# Minibinder design against a Cellulomonas PASTA domain-containing protein

Target, a PASTA domain-containing protein from Cellulomonas: MTMHGRTMLLSLVVLVGGVGVARPELAELPLRVAAPAYDAVTQSSVRNLAMALRSYGLDAGSVDGVTVEELAGWGWVPQDTTAVTIWVGGEEFRVVAQDVRPGASAFEYTTVGTDGGPGQLGLSAARVEDPLPGVTIRPLTGS

Starting binder: ERYDDRKLRKIITIYRDLFYDIDDDEADEVLDFLKNTGDKERFIDYLEYLFKKTGSALAFAMLRVVKRQ

Predicted starting complex, target first:
Amino acid sequence: MTMHGRTMLLSLVVLVGGVGVARPELAELPLRVAAPAYDAVTQSSVRNLAMALRSYGLDAGSVDGVTVEELAGWGWVPQDTTAVTIWVGGEEFRVVAQDVRPGASAFEYTTVGTDGGPGQLGLSAARVEDPLPGVTIRPLTGS
Amino acid sequence: ERYDDRKLRKIITIYRDLFYDIDDDEADEVLDFLKNTGDKERFIDYLEYLFKKTGSALAFAMLRVVKRQ
Repeated sequence: MTMHGRTMLLSLVVLVGGVGVARPELAELPLRVAAPAYDAVTQSSVRNLAMALRSYGLDAGSVDGVTVEELAGWGWVPQDTTAVTIWVGGEEFRVVAQDVRPGASAFEYTTVGTDGGPGQLGLSAARVEDPLPGVTIRPLTGS
Repeated sequence: ERYDDRKLRKIITIYRDLFYDIDDDEADEVLDFLKNTGDKERFIDYLEYLFKKTGSALAFAMLRVVKRQ
């Protein structure tokens, strides 16, 4: 980051931070690159969800029948602004999540086809336009 | 006083698999503490401190497992 870019970024953060302290509602103003920011949050949420699912599955012997309440018990709290779909089958699962705001990317984590190895996190082709926020859990197709 | 650390070690592996590119130091620290303590209550105190300080997903999952033993 150059001195000019760092100064500009710090000025923006200080301005938003300072206004946010005096006027908390303004601290929520979007940054210049808001979509990358909420995409980073979505990716973090997918990692936490995968952690919760794998931990639950280790403890219960299967992810079949998992509920949002049980996932919260394993440390994953869904965000108001995300649409999340979870497919479960035995010890395997697939997650697709996206922020519902315009410009957001969808992210995917899957254990399917990894033969018990590490899952893969990445951009998802399953992005939808204008999703409704919420969590959907369904069985893996073909199980 | 002694607890079964097999499941706890598996949770550490799960965490490493998911977070290897953004947080690698925490898993090593937790594993080191696990290896060097046989005291369940001291390990719980450590995990509670870690979770309270950082919101650690690793600490949270491990607390759930270790407290149920």

All structures and binding effects here were computed, and none was measured.

## Round 1: L58F, A61M, R64V

In binder helix 4, Leu58 grazed target Met51, Ala61 rested on target Trp74, and Arg64 lay against Trp74 while hydrogen-bonding to the target's Gly73 backbone. The variant was expected to be a far weaker binder than the starting template. It had no reliable pose, perhaps because of added bulk and valine's inability to make that bond.

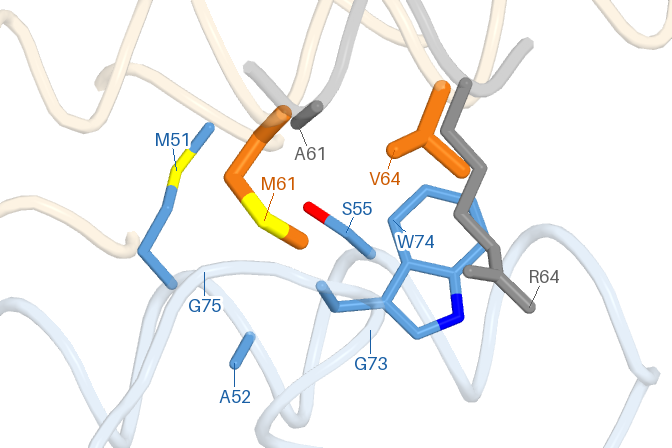
R64V and A61M overlaid on the earlier pose near target Met51, Gly73 and Trp74, with old side chains gray, new ones orange and target residues blue. In every panel, a dashed line is a polar contact in that particular model; the text goes by what most predictions agree on, which may be fewer bonds.

## Round 2: F19Y, D23G

Phe19, in binder helix 1, leaned on target Arg47, while loop residue Asp23 had no lasting contact. The prediction was for an equally strong binder, so the template stayed. Tyr19 added contact with target Met51 and a hydrogen bond to Asn48, but binder Ile22 left Arg47, possibly offsetting this.

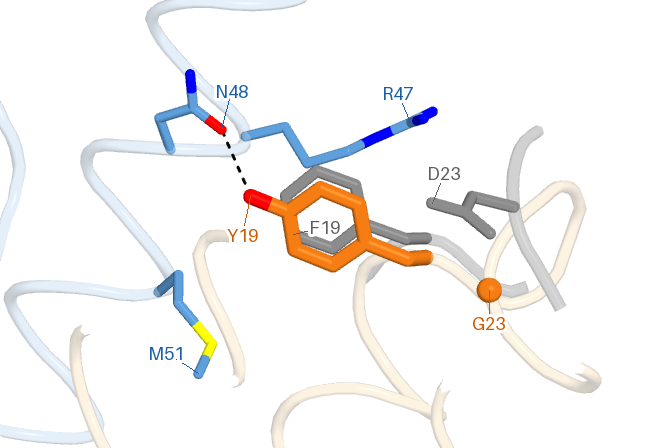
F19Y and D23G, with target Arg47, Asn48 and Met51.

## Round 3: F19Y, E29R, A57H

Binder Phe19 touched target Arg47, Ala57 in helix 4 brushed target Asn48 and Met51, and Glu29 in helix 2 was outside the interface. Expected to be a stronger binder, this variant became the template. Tyr19 and His57 both hydrogen-bonded to Asn48, whose amide plausibly suits polar rings, while Arg29 made no steady contact.

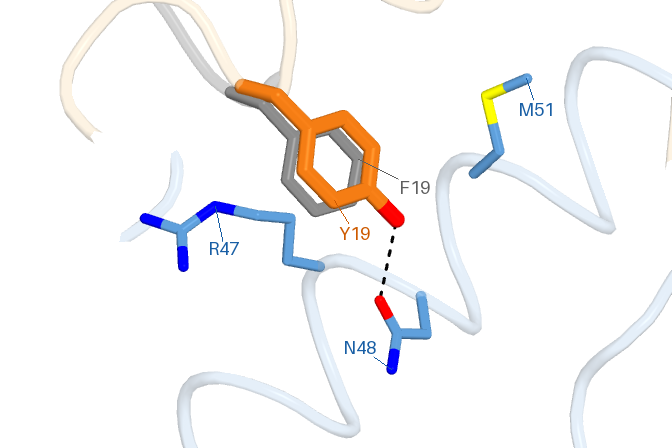
F19Y beside target Arg47, Asn48 and Met51.

## Round 4: F60T, V65L

In binder helix 4, Phe60 covered target Gly73, Trp74 and Gly75, and Val65 touched Trp74. A weaker binder was expected, and the template was kept. Thr60 retained only Trp74, and Leu65 added target Asp59. Binder Lys7 and Asp17 lost salt bridges to target Asp59 and Arg54, which may have outweighed the new contacts.

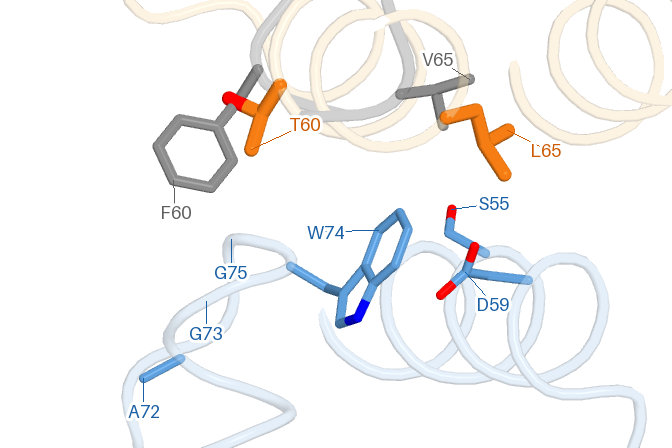
F60T and V65L near target Asp59, Gly73, Trp74 and Gly75.

## Round 5: K7E, V65L, R68Y

Binder Lys7 (helix 1) and Arg68 (helix 4) formed salt bridges with target Asp59, and Val65 met Trp74. The modelled result was a much weaker binder, with no dependable pose. Removing positive charge and placing a glutamate near Asp59 probably turned attraction into repulsion.

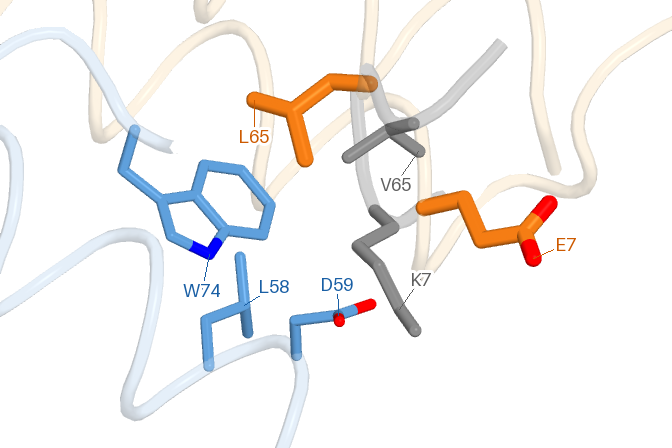
K7E and V65L superimposed on the earlier pose, with target Leu58, Asp59 and Trp74.

## Round 6: L58I, A61V, R64N

Binder Leu58 skimmed target Met51, Ala61 touched Trp74, and Arg64 engaged Gly73 and Trp74. This combination was expected to be a weaker binder. Ile58 made no steady contact, Val61 added Met51, and Asn64 kept the backbone hydrogen bond but stopped packing against Gly73. The shorter asparagine may have covered this loop-adjacent patch less well.

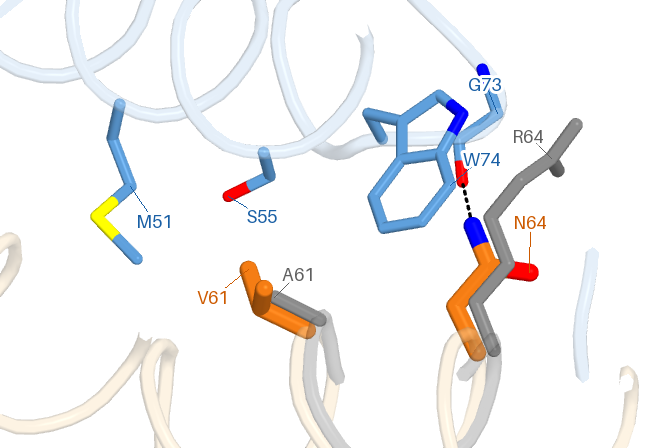
A61V and R64N near target Met51, Gly73 and Trp74, with the old binder overlaid on the new pose.

## Round 7: K53E, F60T

Lys53, in binder helix 3, had no lasting contact, whereas Phe60 spanned target Gly73 to Gly75. The pair was expected to make a stronger binder and was carried forward. Glu53 stayed outside the interface, and Thr60 touched only Trp74. Binder His57 gained a hydrogen bond to the Gly75 backbone, and Arg64 and Arg68 reached target Glu70. The smaller threonine may have let helix 4 settle differently, though round 4 showed that it did not ensure a gain.

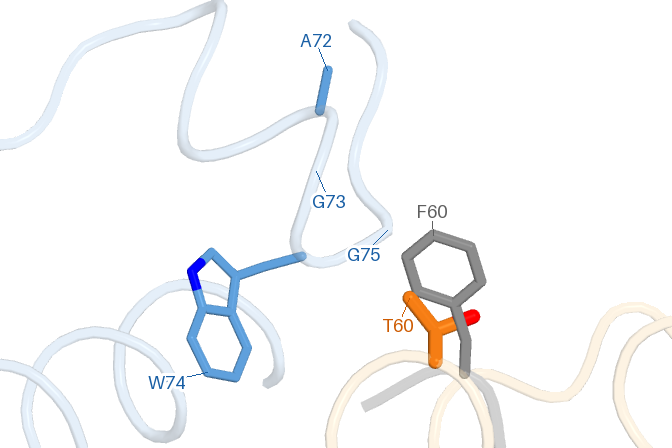
F60T beside target Gly73, Trp74 and Gly75.

## Round 8: D5Q, F33R, Q69S

Binder Asp5 (helix 1), Phe33 (helix 2) and the terminal Gln69 all lacked steady target contacts. The variant was expected to be a stronger binder and replaced the template. The new residues lacked them too, so the contacts did not explain the gain.

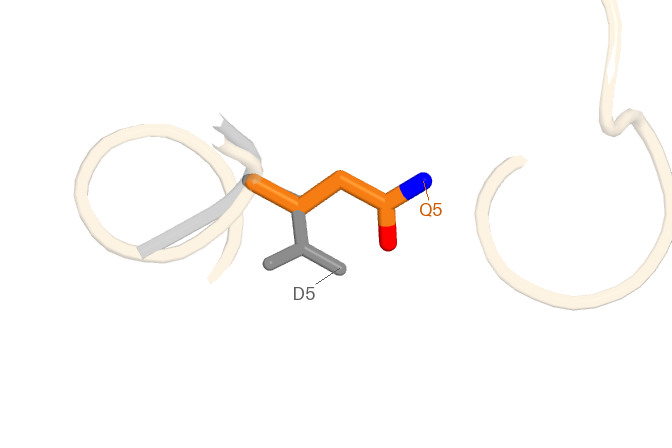
D5Q, with no target residue near enough to draw.

## Round 9: D17E, H57R, R64F

Asp17, in binder helix 1, paired with target Arg54 and touched Pro118. Binder His57 hydrogen-bonded to Asn48 and Gly75, and Arg64 engaged Glu70, Gly73 and Trp74. Together the changes gave a predicted weaker binder. Glu17 and Arg57 preserved their predecessors' contacts. Phe64 still packed but lost the Glu70 salt bridge and Gly73 hydrogen bond, a likely cost.

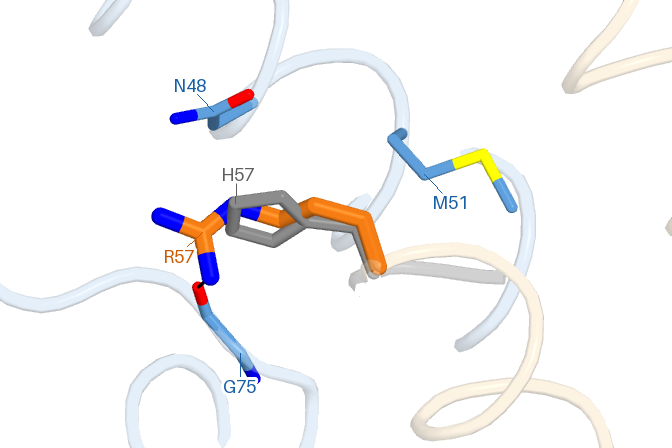
H57R with target Asn48, Met51 and Gly75.

## Round 10: H57Y, R64Y

Binder His57 linked target Asn48 and Gly75, while Arg64 held Glu70, Gly73 and Trp74. The variant was expected to be a weaker binder than the template. Tyr57 kept the Asn48 hydrogen bond but merely touched Gly75, Tyr64 retained only Trp74, and binder Thr60 lost Trp74. Aromatic packing apparently could not replace the polar links.

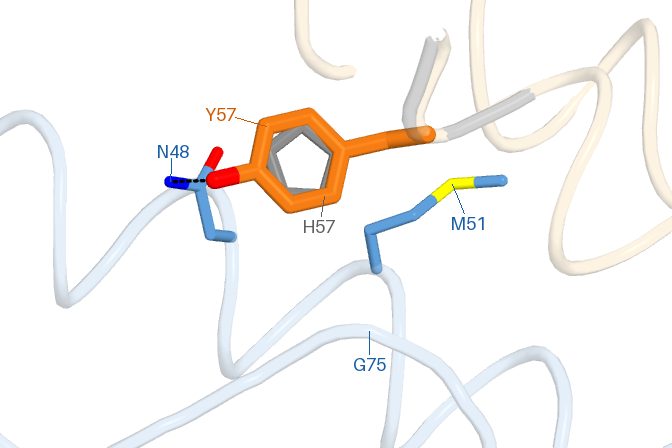
H57Y with target Asn48, Met51 and Gly75.

## Round 11: K10I, I11M, V65Y

Lys10 and Ile11, in binder helix 1, rested on target Leu58, and Val65 sat against Asp59 and Trp74. A far weaker binder was expected. No convincing pose emerged, leaving the cause uncertain, though tyrosine may have been too large for valine's space.

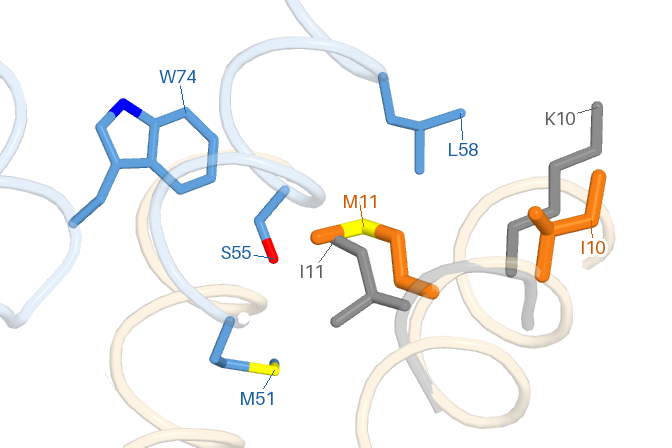
K10I and I11M placed on the earlier pose near target Ser55, Leu58 and Trp74.

## Round 12: I14V, D21T, R68Q

Ile14, in binder helix 1, lay along target Arg54. Binder Asp21, in a loop, formed a salt bridge with Arg47, and Arg68 with Asp59. The prediction was a much weaker binder. The pose shifted: Val14 touched Met51, Arg54 and Ser55, Thr21 made no steady contact, and Gln68 only skimmed Ala72 and Gly73. Binder Lys10 replaced Lys7 at Asp59. The neutral replacements probably removed charged anchors that held the binder in place.

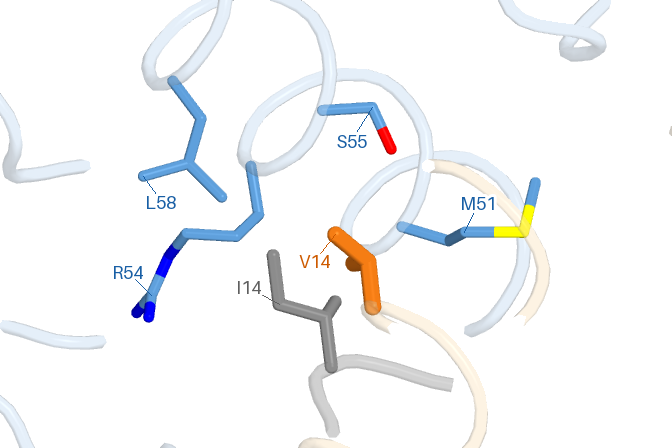
I14V among target Met51, Arg54, Ser55 and Leu58.

## Round 13: I14V, Y15D

In binder helix 1, Ile14 contacted target Arg54 and Tyr15 covered Met51. This pair was expected to be a far weaker binder, and it found no reliable pose. A short, charged aspartate was probably a poor partner for the nonpolar methionine.

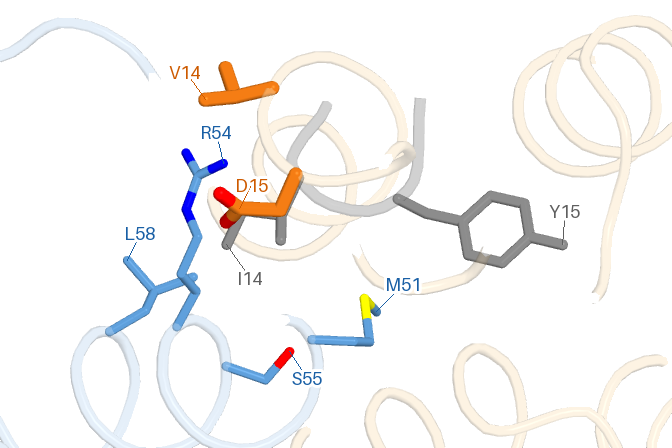
I14V and Y15D overlaid on the earlier pose, with target Met51, Arg54 and Ser55.

## Round 14: L18A, I22E, H57L

Leu18, in binder helix 1, nestled against target Ala50, Met51 and Tyr109, its backbone hydrogen-bonding to Arg47. Binder Ile22, in a loop, touched Arg47, and His57 bonded to Asn48 and Gly75. Modelling pointed to a much weaker binder without a trustworthy pose. Alanine likely left a nonpolar gap, and leucine could not supply histidine's hydrogen bonds.

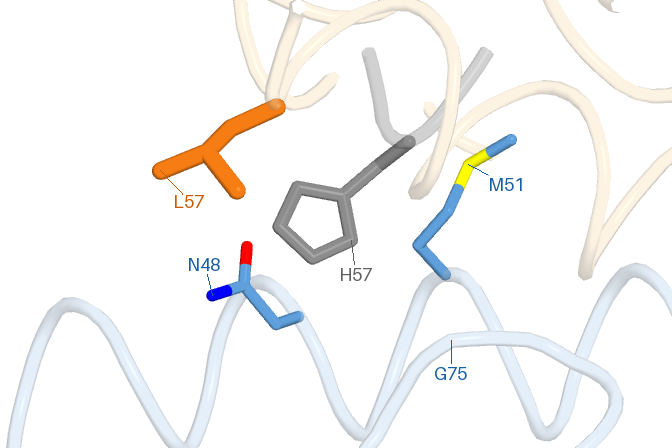
H57L superimposed on the earlier pose near target Asn48, Met51 and Gly75.

## Round 15: Y19F, A61L

Binder Tyr19 touched target Arg47 and Met51 and hydrogen-bonded to Asn48, while Ala61 met Trp74. The variant was expected to be a far weaker binder. Phe19 lost the hydrogen bond, Leu61 added Met51, and binder Lys7 and Asp17 lost their salt bridges. Since the starting design accommodated Phe19, crowding by Leu61 seemed the likelier cause, though it was not tested alone.

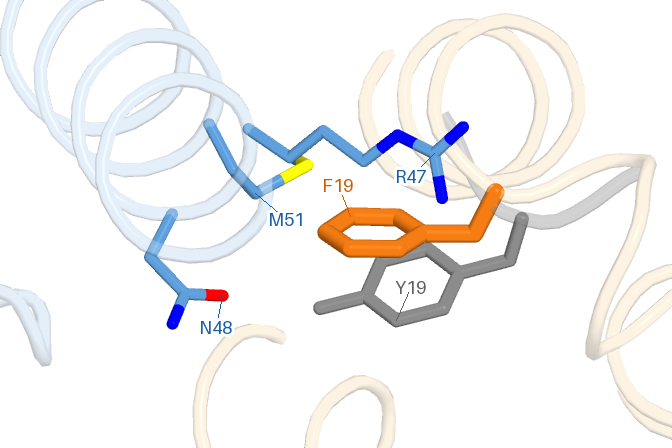
Y19F with target Arg47, Asn48 and Met51, the old binder overlaid on the new pose.

## Round 16: I11K, A61L, R68F

Binder Ile11 touched target Leu58, Ala61 touched Trp74, and Arg68 paired with Asp59. These changes were expected to yield a much weaker binder, and no dependable pose was found. A charge beside Leu58, bulk beside Trp74 and loss of the salt bridge could each have contributed.

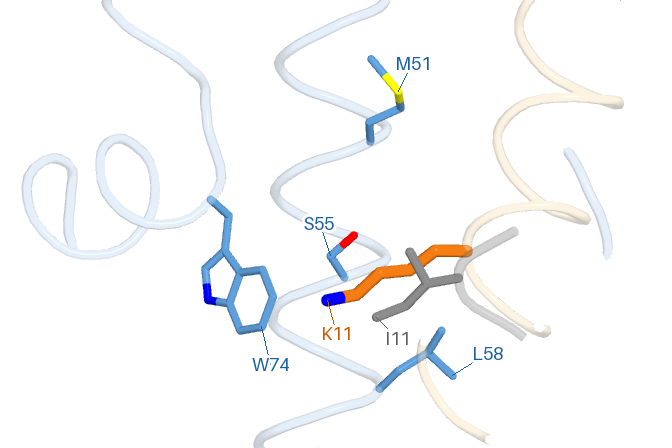
I11K near target Met51, Ser55, Leu58 and Trp74.

## Final design

The round 8 template was the best overall and was expected to be a far stronger binder than the start. It carried D5Q, F19Y, E29R, F33R, K53E, A57H, F60T and Q69S, with a confidently predicted interface.

Final sequence: ERYDQRKLRKIITIYRDLYYDIDDDEADRVLDRLKNTGDKERFIDYLEYLFKETGSHLATAMLRVVKRS

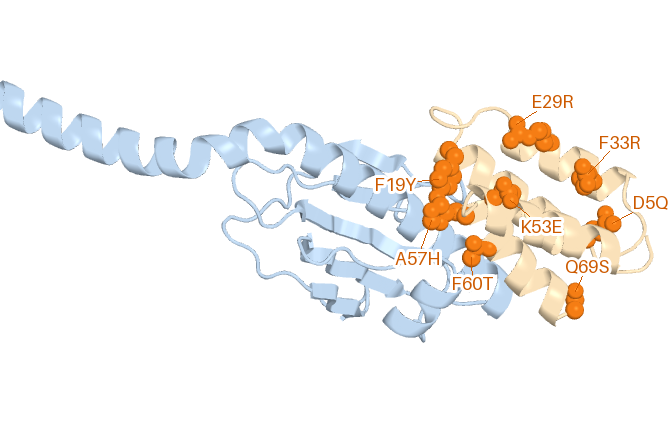
The final complex, with the target pale blue, the binder pale orange and side chains that differ from the start as orange spheres.

## What the predictions favored

Binder helices 1 and 4 carried most of the interface. Changes always came in groups, so preferences at single positions are inferences.

The predictions favored nonpolar or aromatic packing along helix 1: Ile11 on target Leu58, Ile14 on Arg54, Tyr15 on Met51, and Leu18 against Ala50, Met51 and Tyr109. They also favored complementary charges, with binder Lys7 and Arg68 at target Asp59, Arg64 at Glu70, Asp17 at Arg54, and Asp21 at Arg47. Polar rings at binder positions 19 and 57 suited target Asn48, and compact Thr60, Ala61 and Val65 suited Trp74.

The predictions argued against enlarging binder Ala61 or Val65, replacing Arg64 or His57, removing the charged partners of target Asp59 and Arg47, or putting charges at binder positions 11 and 15. Extra contacts alone did not signal stronger predicted binding, particularly when salt bridges were lost.